The target is a PIN domain-containing protein from Archaea.

Target sequence: MKLIVDANILFAGLIKEGSTAELLISDKLQLFAPEFLFAEFTKYKDVILRKTHRNEEEFNNFLETLKEQISVVPKKEITPFMDEADKISPDPKDTIYLALAIALKSNIWSNDGKLKQGQDKITIYSTVELIKKTNIIKTNL

Starting nanobody sequence: QLQLVESGGGLVQAGGSMRLSCAASRNEGIRVMGWHRQAPGKQRELVAKILEDFTFYADSVKGRFTISRDNTKNTVYLQMNSLKVEDTAVYYCAAFLIFDDYEYWGQGTQVTVSS

This is the structural model for those sequences.
């Protein structure tokens, strides 16, 4: 299954509990992100460390793991789809993720309710929906 | 919390130019910034936005307005050329942070274009 991930999904993966981290490293999911996302994630590091209770080493190790697991899509590949995505984008922040989803003919993994409710061209899976659909996580353990 | 402060509005003659500025209280984590406007009795509309170096414009302002961003000053600009009376509105700066689905707004600055 091809999925675009947003910044909040990556943030949720840093939280030491849970299903998001297990899904992010699953070999049953083919994950994509726009090129700028890891750079912005690094710029916001201090807030991330404070909210996740991780130290710098844990943060850096997580980012290296995600870079191996997630296919980073160059801006060049996204650019041709930005105008089409802008027309359906519920908020200005959604445009780049929608453009990538159009380019790859992919769904989006996001917990953003406005993105899910504000357009119907791209399927948006919440984490809860993704767990149910994929049966990747065995919570009885 | 993010704070946005607009400046540069005022009175200008039709055909004139004006530059709006929006300073953000934060240096990191801003994903997208933009300008909206609201004319009297009208709904607020997006005028321009910038995400990285992708820029978008409302059809009514294409070729006349230019949005730009100075990341070292955490400031976004709206250069408005060939101004028309119908550009008269309150102009609002808006932004999203990387982890926040909430859109932050400035207080607005009045732009009045006289004939």
């Amino acid at each position: 299954m091809k999925l675009i991930v947003d910044a909040n999904i990556l943030f949720a993966g840093l939280i030491k509990e849970g299903s998001t981290a297990e899904l992010l490293i699953s070999d049953k999911l083919q994950l994509f992100a726009p090129e700028f996302l890891f750079a912005e994630f690094t710029k916001y590091k201090d807030v991330i460390l404070r909210k996740t209770h991780r130290n710098e080493e844990e943060f850096n190790n997580f980012l290296e793991t995600l870079k191996e697991q997630i296919s980073v899509v160059p801006k060049k590949e996204i650019t041709p789809f930005m105008d089409e995505a802008d027309k359906i984008s519920p908020d200005p922040k959604d445009t780049i993720y929608l453009a990538l989803a159009i380019a790859l003919k992919s769904n989006i993994w996001s917990n953003d309710g406005k993105l899910k409710q504000g357009q119907d061209k791209i399927t948006i899976y919440s984490t809860v929906e993704l767990i149910k659909k994929t049966n990747i996580i065995k919570t009885n353990l | 919390q993010l704070q946005l402060v607009e400046s540069g509005g005022g009175l200008v003659q039709a055909g004139g130019s004006m530059r709006l500025s929006c300073a953000a209280s934060r240096n990191e984590g801003i994903r997208v910034m933009g300008w909206h406007r609201q004319a009297p009795g009208k709904q607020r509309e997006l005028v321009a936005k910038i995400l990285e170096d992708f820029t978008f414009y409302a059809d009514s302002v294409k070729g006349r307005f230019t949005i730009s961003r100075d990341n070292t000053k955490n400031t976004v600009y709206l250069q408005m050329n060939s101004l028309k009376v119908e550009d008269t509105a309150v102009y609002y700066c808006a932004a999203f942070l990387i982890f926040d689905d909430y859109e932050y707004w400035g207080q607005g600055t009045q732009v009045t274009v006289s004939s």

All structures and binding changes here come from a computer model's assessment of each variant's interface, not from measurements.

The first step makes three replacements in the binder, numbered sequentially along its chain: R26E, F54Y and D100Y. F54 in CDR2 rests against target K75, T79 and M82, while R26 in CDR1 has no stable partner and D100 in CDR3 only grazes target K93. Predicted affinity is much lower. The nanobody cannot be placed reliably, and no single replacement can be blamed.

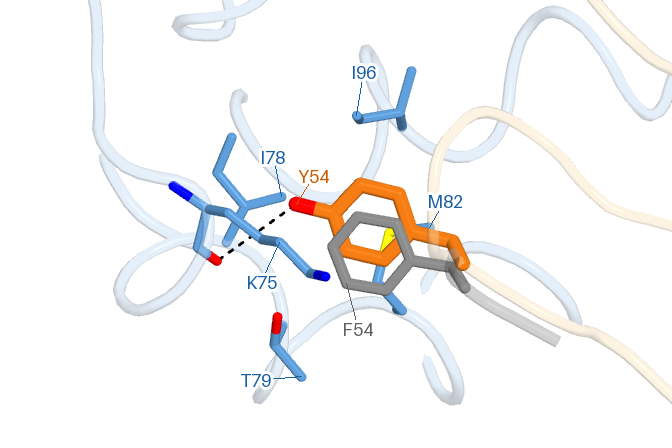
F54Y, with the old side chain gray, the new one orange, and target K75, T79 and M82 blue. Here and below, any dashes link polar atoms that lie close in one sampled model; the discussion ignores those that don't recur across predictions.

Next come R31K, V32W and F99M. In CDR1, R31 lies against target K93 and V32 against P92 and K93; F99 in CDR3 nestles among target A7, F11, F41 and I48. This variant ranks far lower, with no trustworthy bound arrangement. Crowding by tryptophan or loss of the phenyl ring could be responsible.

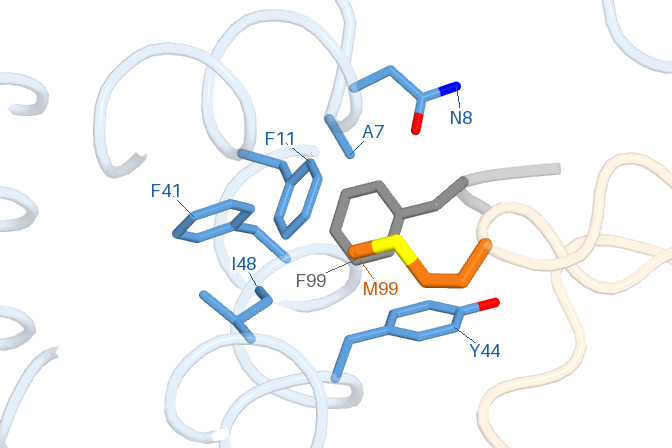
F99M among target A7, F11, F41 and I48.

D101K reverses a CDR3 charge that forms a salt bridge with target K93 but also sits near target D112. Predicted binding is sharply reduced, and the docking becomes uncertain. Attraction to K93 probably matters more than repulsion from D112.

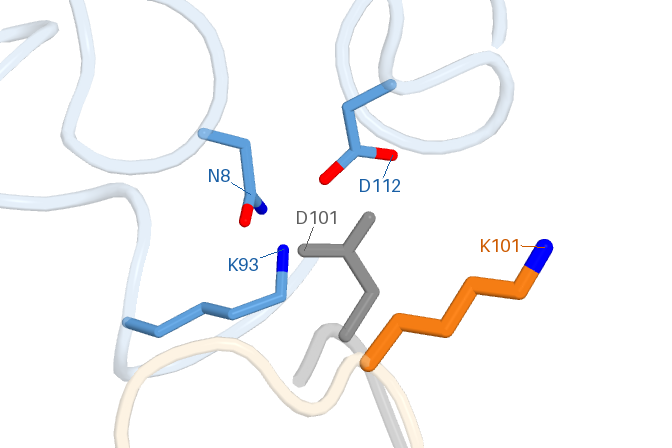
D101K near target N8, K93 and D112.

F99R puts arginine in place of the ring lodged among target A7, F11, F41 and I48. It is expected to hurt badly. No dependable complex emerges, but burying a charge in such a hydrophobic pocket is likely to be costly.

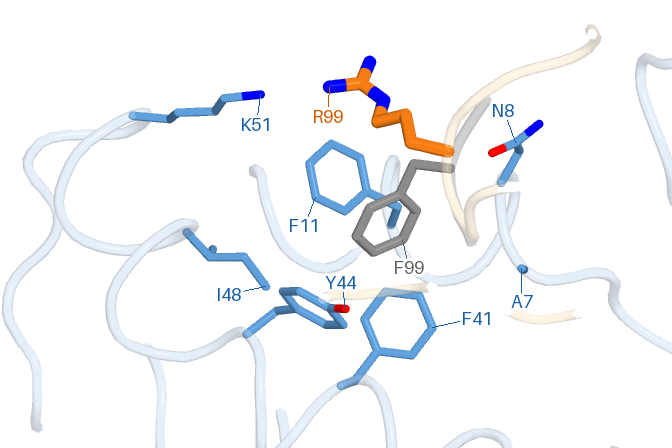
F99R with target A7, F11, F41 and I48.

D101R swaps the aspartate paired with target K93 for arginine. Predicted affinity is lower, though the drop is smaller than with lysine. The binder's placement is again unresolved, but both results suggest that positive charge is unwelcome beside K93.

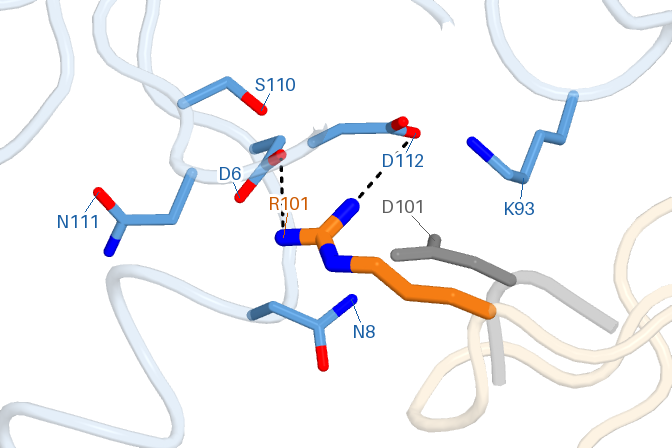
D101R beside target N8, K93 and D112.

F54W enlarges the CDR2 ring lying on target K75, T79 and M82. Predicted binding is improved, and this becomes the working design. Tryptophan keeps those partners, reaches target I96 and hydrogen-bonds to T79, so its broader face and ring NH may both contribute.

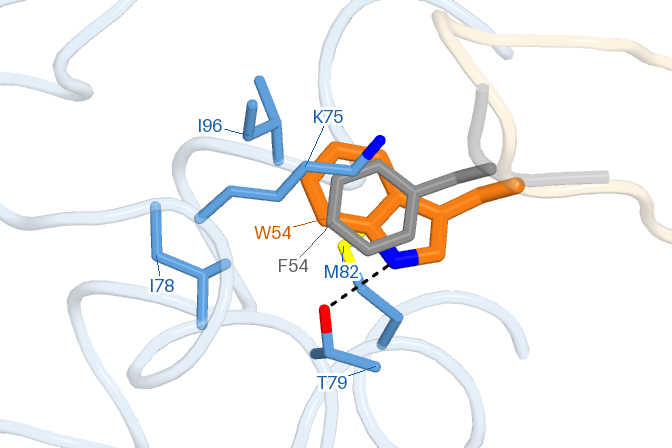
F54W against target K75, T79, M82 and I96.

The following step combines E28K, R31L and F96S. E28 in CDR1 touches target Y44 and makes a backbone hydrogen bond with it, R31 adjoins target K93, and F96 in CDR3 covers target D91, P92 and K93. The combination ranks far below the working design. Without a credible bound structure, lost aromatic packing is only one possible cause.

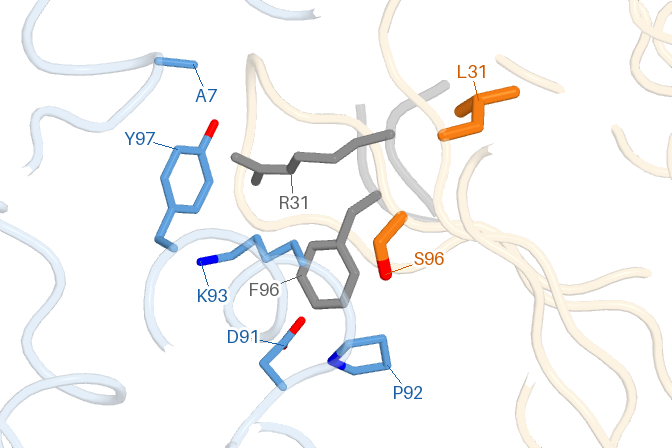
F96S and R31L near target D91, P92, K93 and Y97.

E103Y removes a CDR3 carboxylate that sits close to another, target D91. Predicted affinity is higher, so Y103 joins W54 in the working design. The tyrosine lies against target D91 and K93, hydrogen-bonding to D91 and the K93 backbone. Turning repulsion into hydrogen bonding plausibly explains the gain. Elsewhere, binder E52 gains a salt bridge to target K75, while binder L51 and F96 lose some packing.

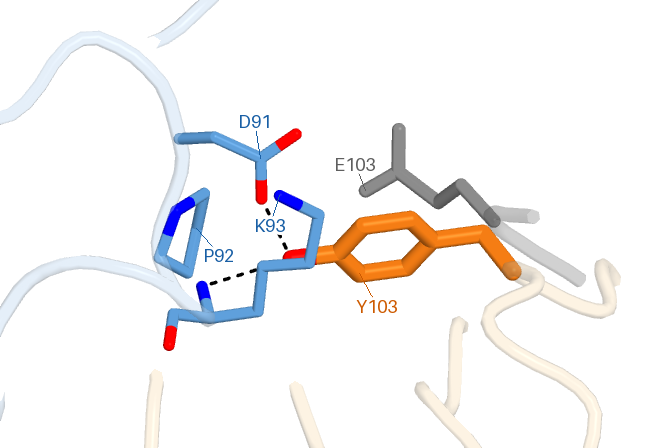
E103Y beside target D91, P92 and K93.

L51Q places an amide in CDR2, where leucine now only brushes target M82, P92 and T95. Predicted binding is greatly reduced. The glutamine meets target I96, and binder V32 loses touch with target K93. A polar group may be hard to accommodate with these particular neighbours, but the contacts hardly explain so large a drop.

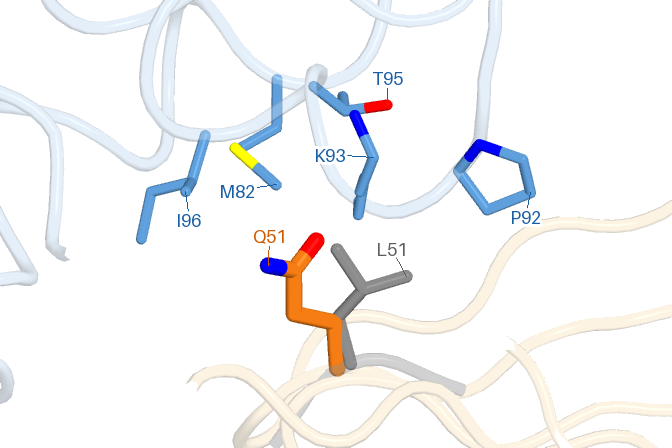
L51Q among target M82, P92, T95 and I96.

L51Q is then combined with R31Q and F96Y. Going in, binder R31 leans on target F36, F96 touches target K93, and L51 makes only glancing contact. The trio ranks higher, and all three are carried forward. Q31 keeps F36 and adds packing with K93 and a hydrogen bond to its backbone; Q51 meets target I96, and Y96 stays on K93. Binder F99 also gains contact with target F11 and a backbone hydrogen bond to target K51. Removing positive charge near K93 may help, though no replacement can be credited separately. The effect of Q51 apparently depends on its surroundings.

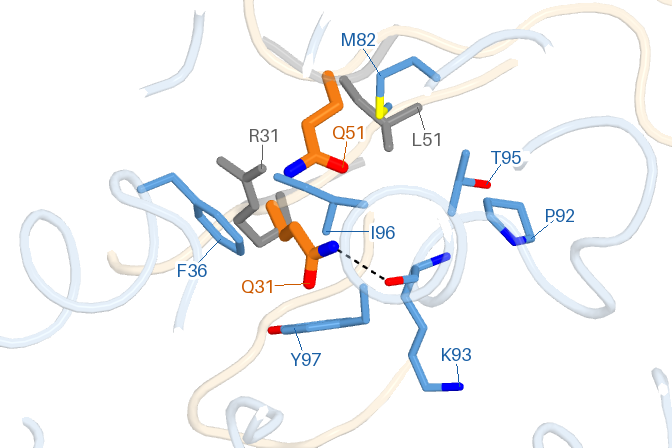
R31Q and L51Q with target F36, K93 and I96.

Y96N trades the ring resting on target K93 for a short amide. The replacement is expected to hurt. Asparagine still reaches K93, but binder F56 loses target M82, and F99 loses target E40 and K51. The ring may help seat the wider interface.

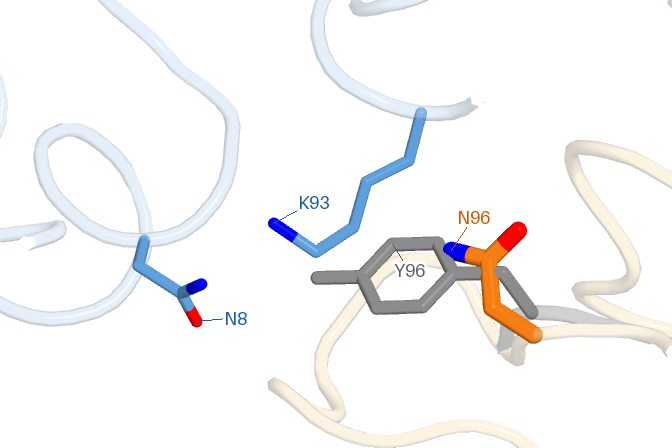
Y96N near target N8 and K93.

G29E, D100E and D101E introduce three glutamates. G29 in CDR1 makes a backbone hydrogen bond to target E40, D100 now pairs with target K51, and D101 hydrogen-bonds to target N8. Predicted affinity is far lower. E29 touches target V47 but loses the E40 bond, E100 keeps the salt bridge, and E101 scarcely reaches N8. Either lost hydrogen bond could matter, as could added negative charge near E40.

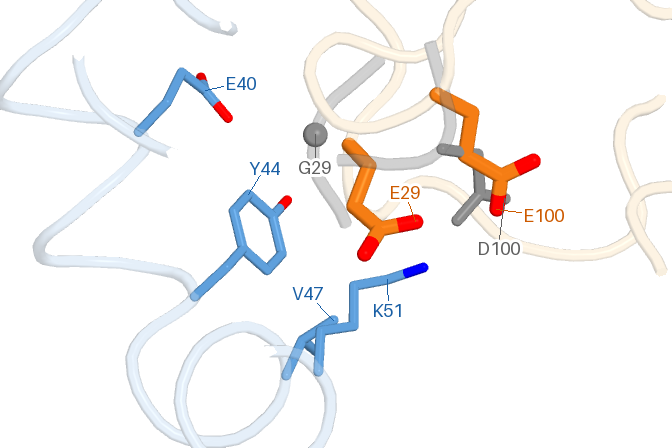
G29E and D100E with target E40, Y44, V47 and K51.

W54F restores phenylalanine where tryptophan spans target K75, T79, M82 and I96. It ranks lower. The smaller ring touches only target M82 and D83, and both the T79 hydrogen bond and binder E52's salt bridge disappear. This supports the idea that the indole's reach and hydrogen bonding suit this patch.

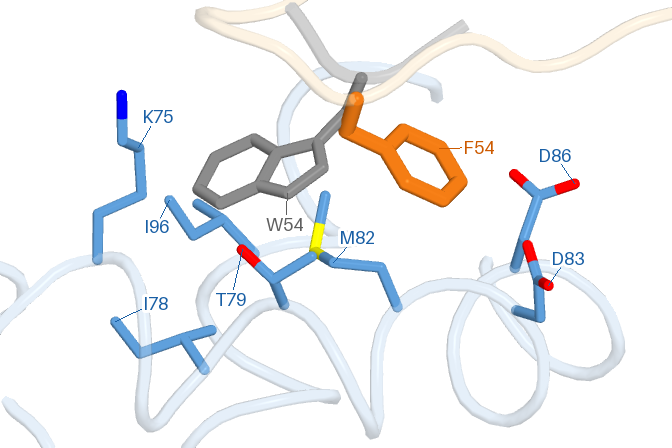
W54F among target K75, T79, M82, D83 and I96.

Another step brings together N27Y, Q31I and Y96G. N27 in CDR1 skims target Y44, Q31 contacts target F36 and K93, and Y96 also rests on K93. Predicted binding is strongly reduced. Neither Y27 nor G96 finds a lasting partner, while I31 touches target F36 and E40 without the K93 hydrogen bond. A looser hold around K93 is a likely cause, though the three effects cannot be separated.

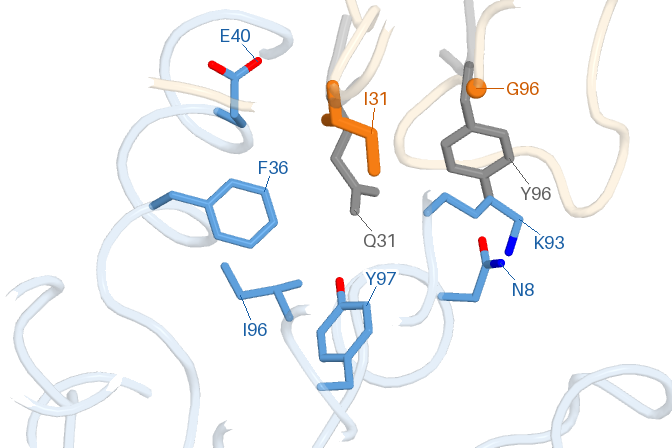
Q31I and Y96G near target F36, E40 and K93.

Q31F substitutes a ring for the amide that touches target F36 and bonds to the K93 backbone. Predicted binding is essentially unchanged, so Q31 stays. Phenylalanine settles against target F36, I96 and Y97, and this hydrophobic packing may offset the polar contacts lost here and elsewhere.

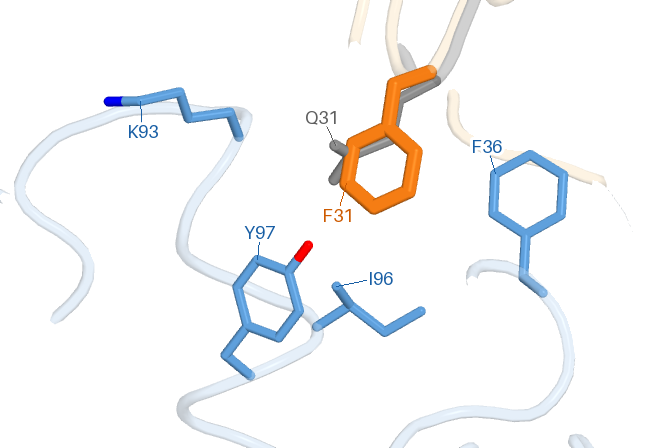
Q31F among target F36, K93, I96 and Y97.

E28W puts a large aromatic where glutamate lies along target Y44. The variant ranks about level and is not kept. Tryptophan adds contact with target V47, but binder I98 loses target E40 and F99 loses its bond to target K51, perhaps cancelling any benefit.

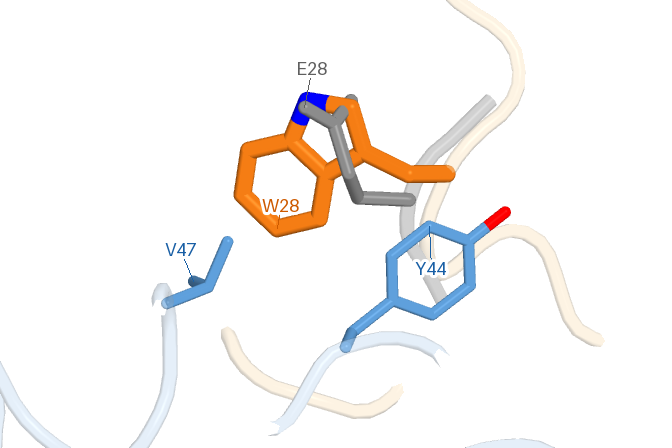
E28W beside target Y44 and V47.

N27P replaces an asparagine in light contact with target Y44. Predicted affinity is about the same, and N27 remains. Proline only skirts target E40 and Y44, suggesting that this position contributes little directly.

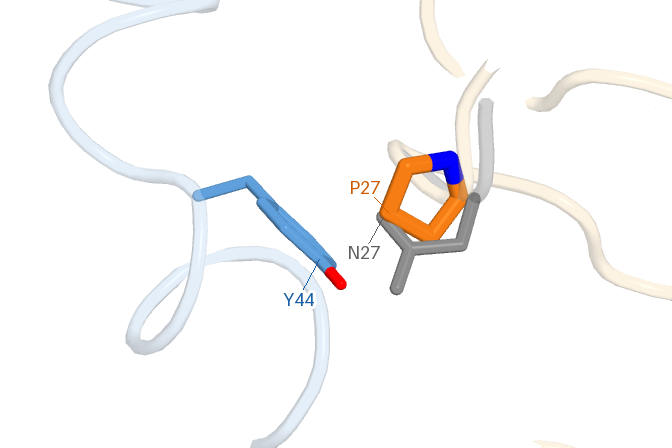
N27P next to target Y44.

The best design overall carries R31Q, L51Q, F54W, F96Y and E103Y. It ranks far higher than the start, and its interface is predicted with confidence.

Final sequence: QLQLVESGGGLVQAGGSMRLSCAASRNEGIQVMGWHRQAPGKQRELVAKIQEDWTFYADSVKGRFTISRDNTKNTVYLQMNSLKVEDTAVYYCAAYLIFDDYYYWGQGTQVTVSS

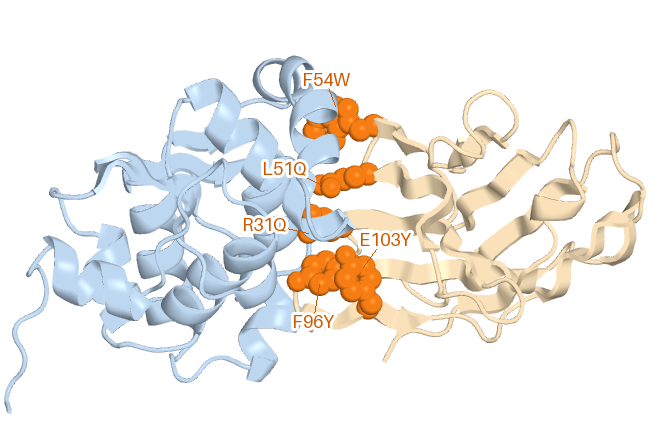
The whole final complex, with the target pale blue, the binder pale orange, and side chains that differ from the start as orange spheres.

Against this target, the predictions favor aromatic anchors supported by well-matched polar groups. Binder F99 fills the hydrophobic pocket around target F11, F41 and I48, and tryptophan is preferred to phenylalanine at binder position 54, against target T79, M82 and I96. Along target D91 to K93, they favor tyrosine at binder position 103 and an aromatic ring at 96, with either glutamine or phenylalanine nearby at 31. Complementary charges surround these anchors: binder K49 meets target D86, binder E52 and D53 meet target K75, and binder D100 meets target K51.

In the binder, the predictions argue against positive charge at 99 or 101, glutamate at 103, a small residue at 96, and Q51 without its accompanying replacements. G29, V32 and D100 are safest left alone, although they are changed only in combinations. Positions 27 and 28 look more permissive, accepting proline and tryptophan respectively with little change in predicted binding.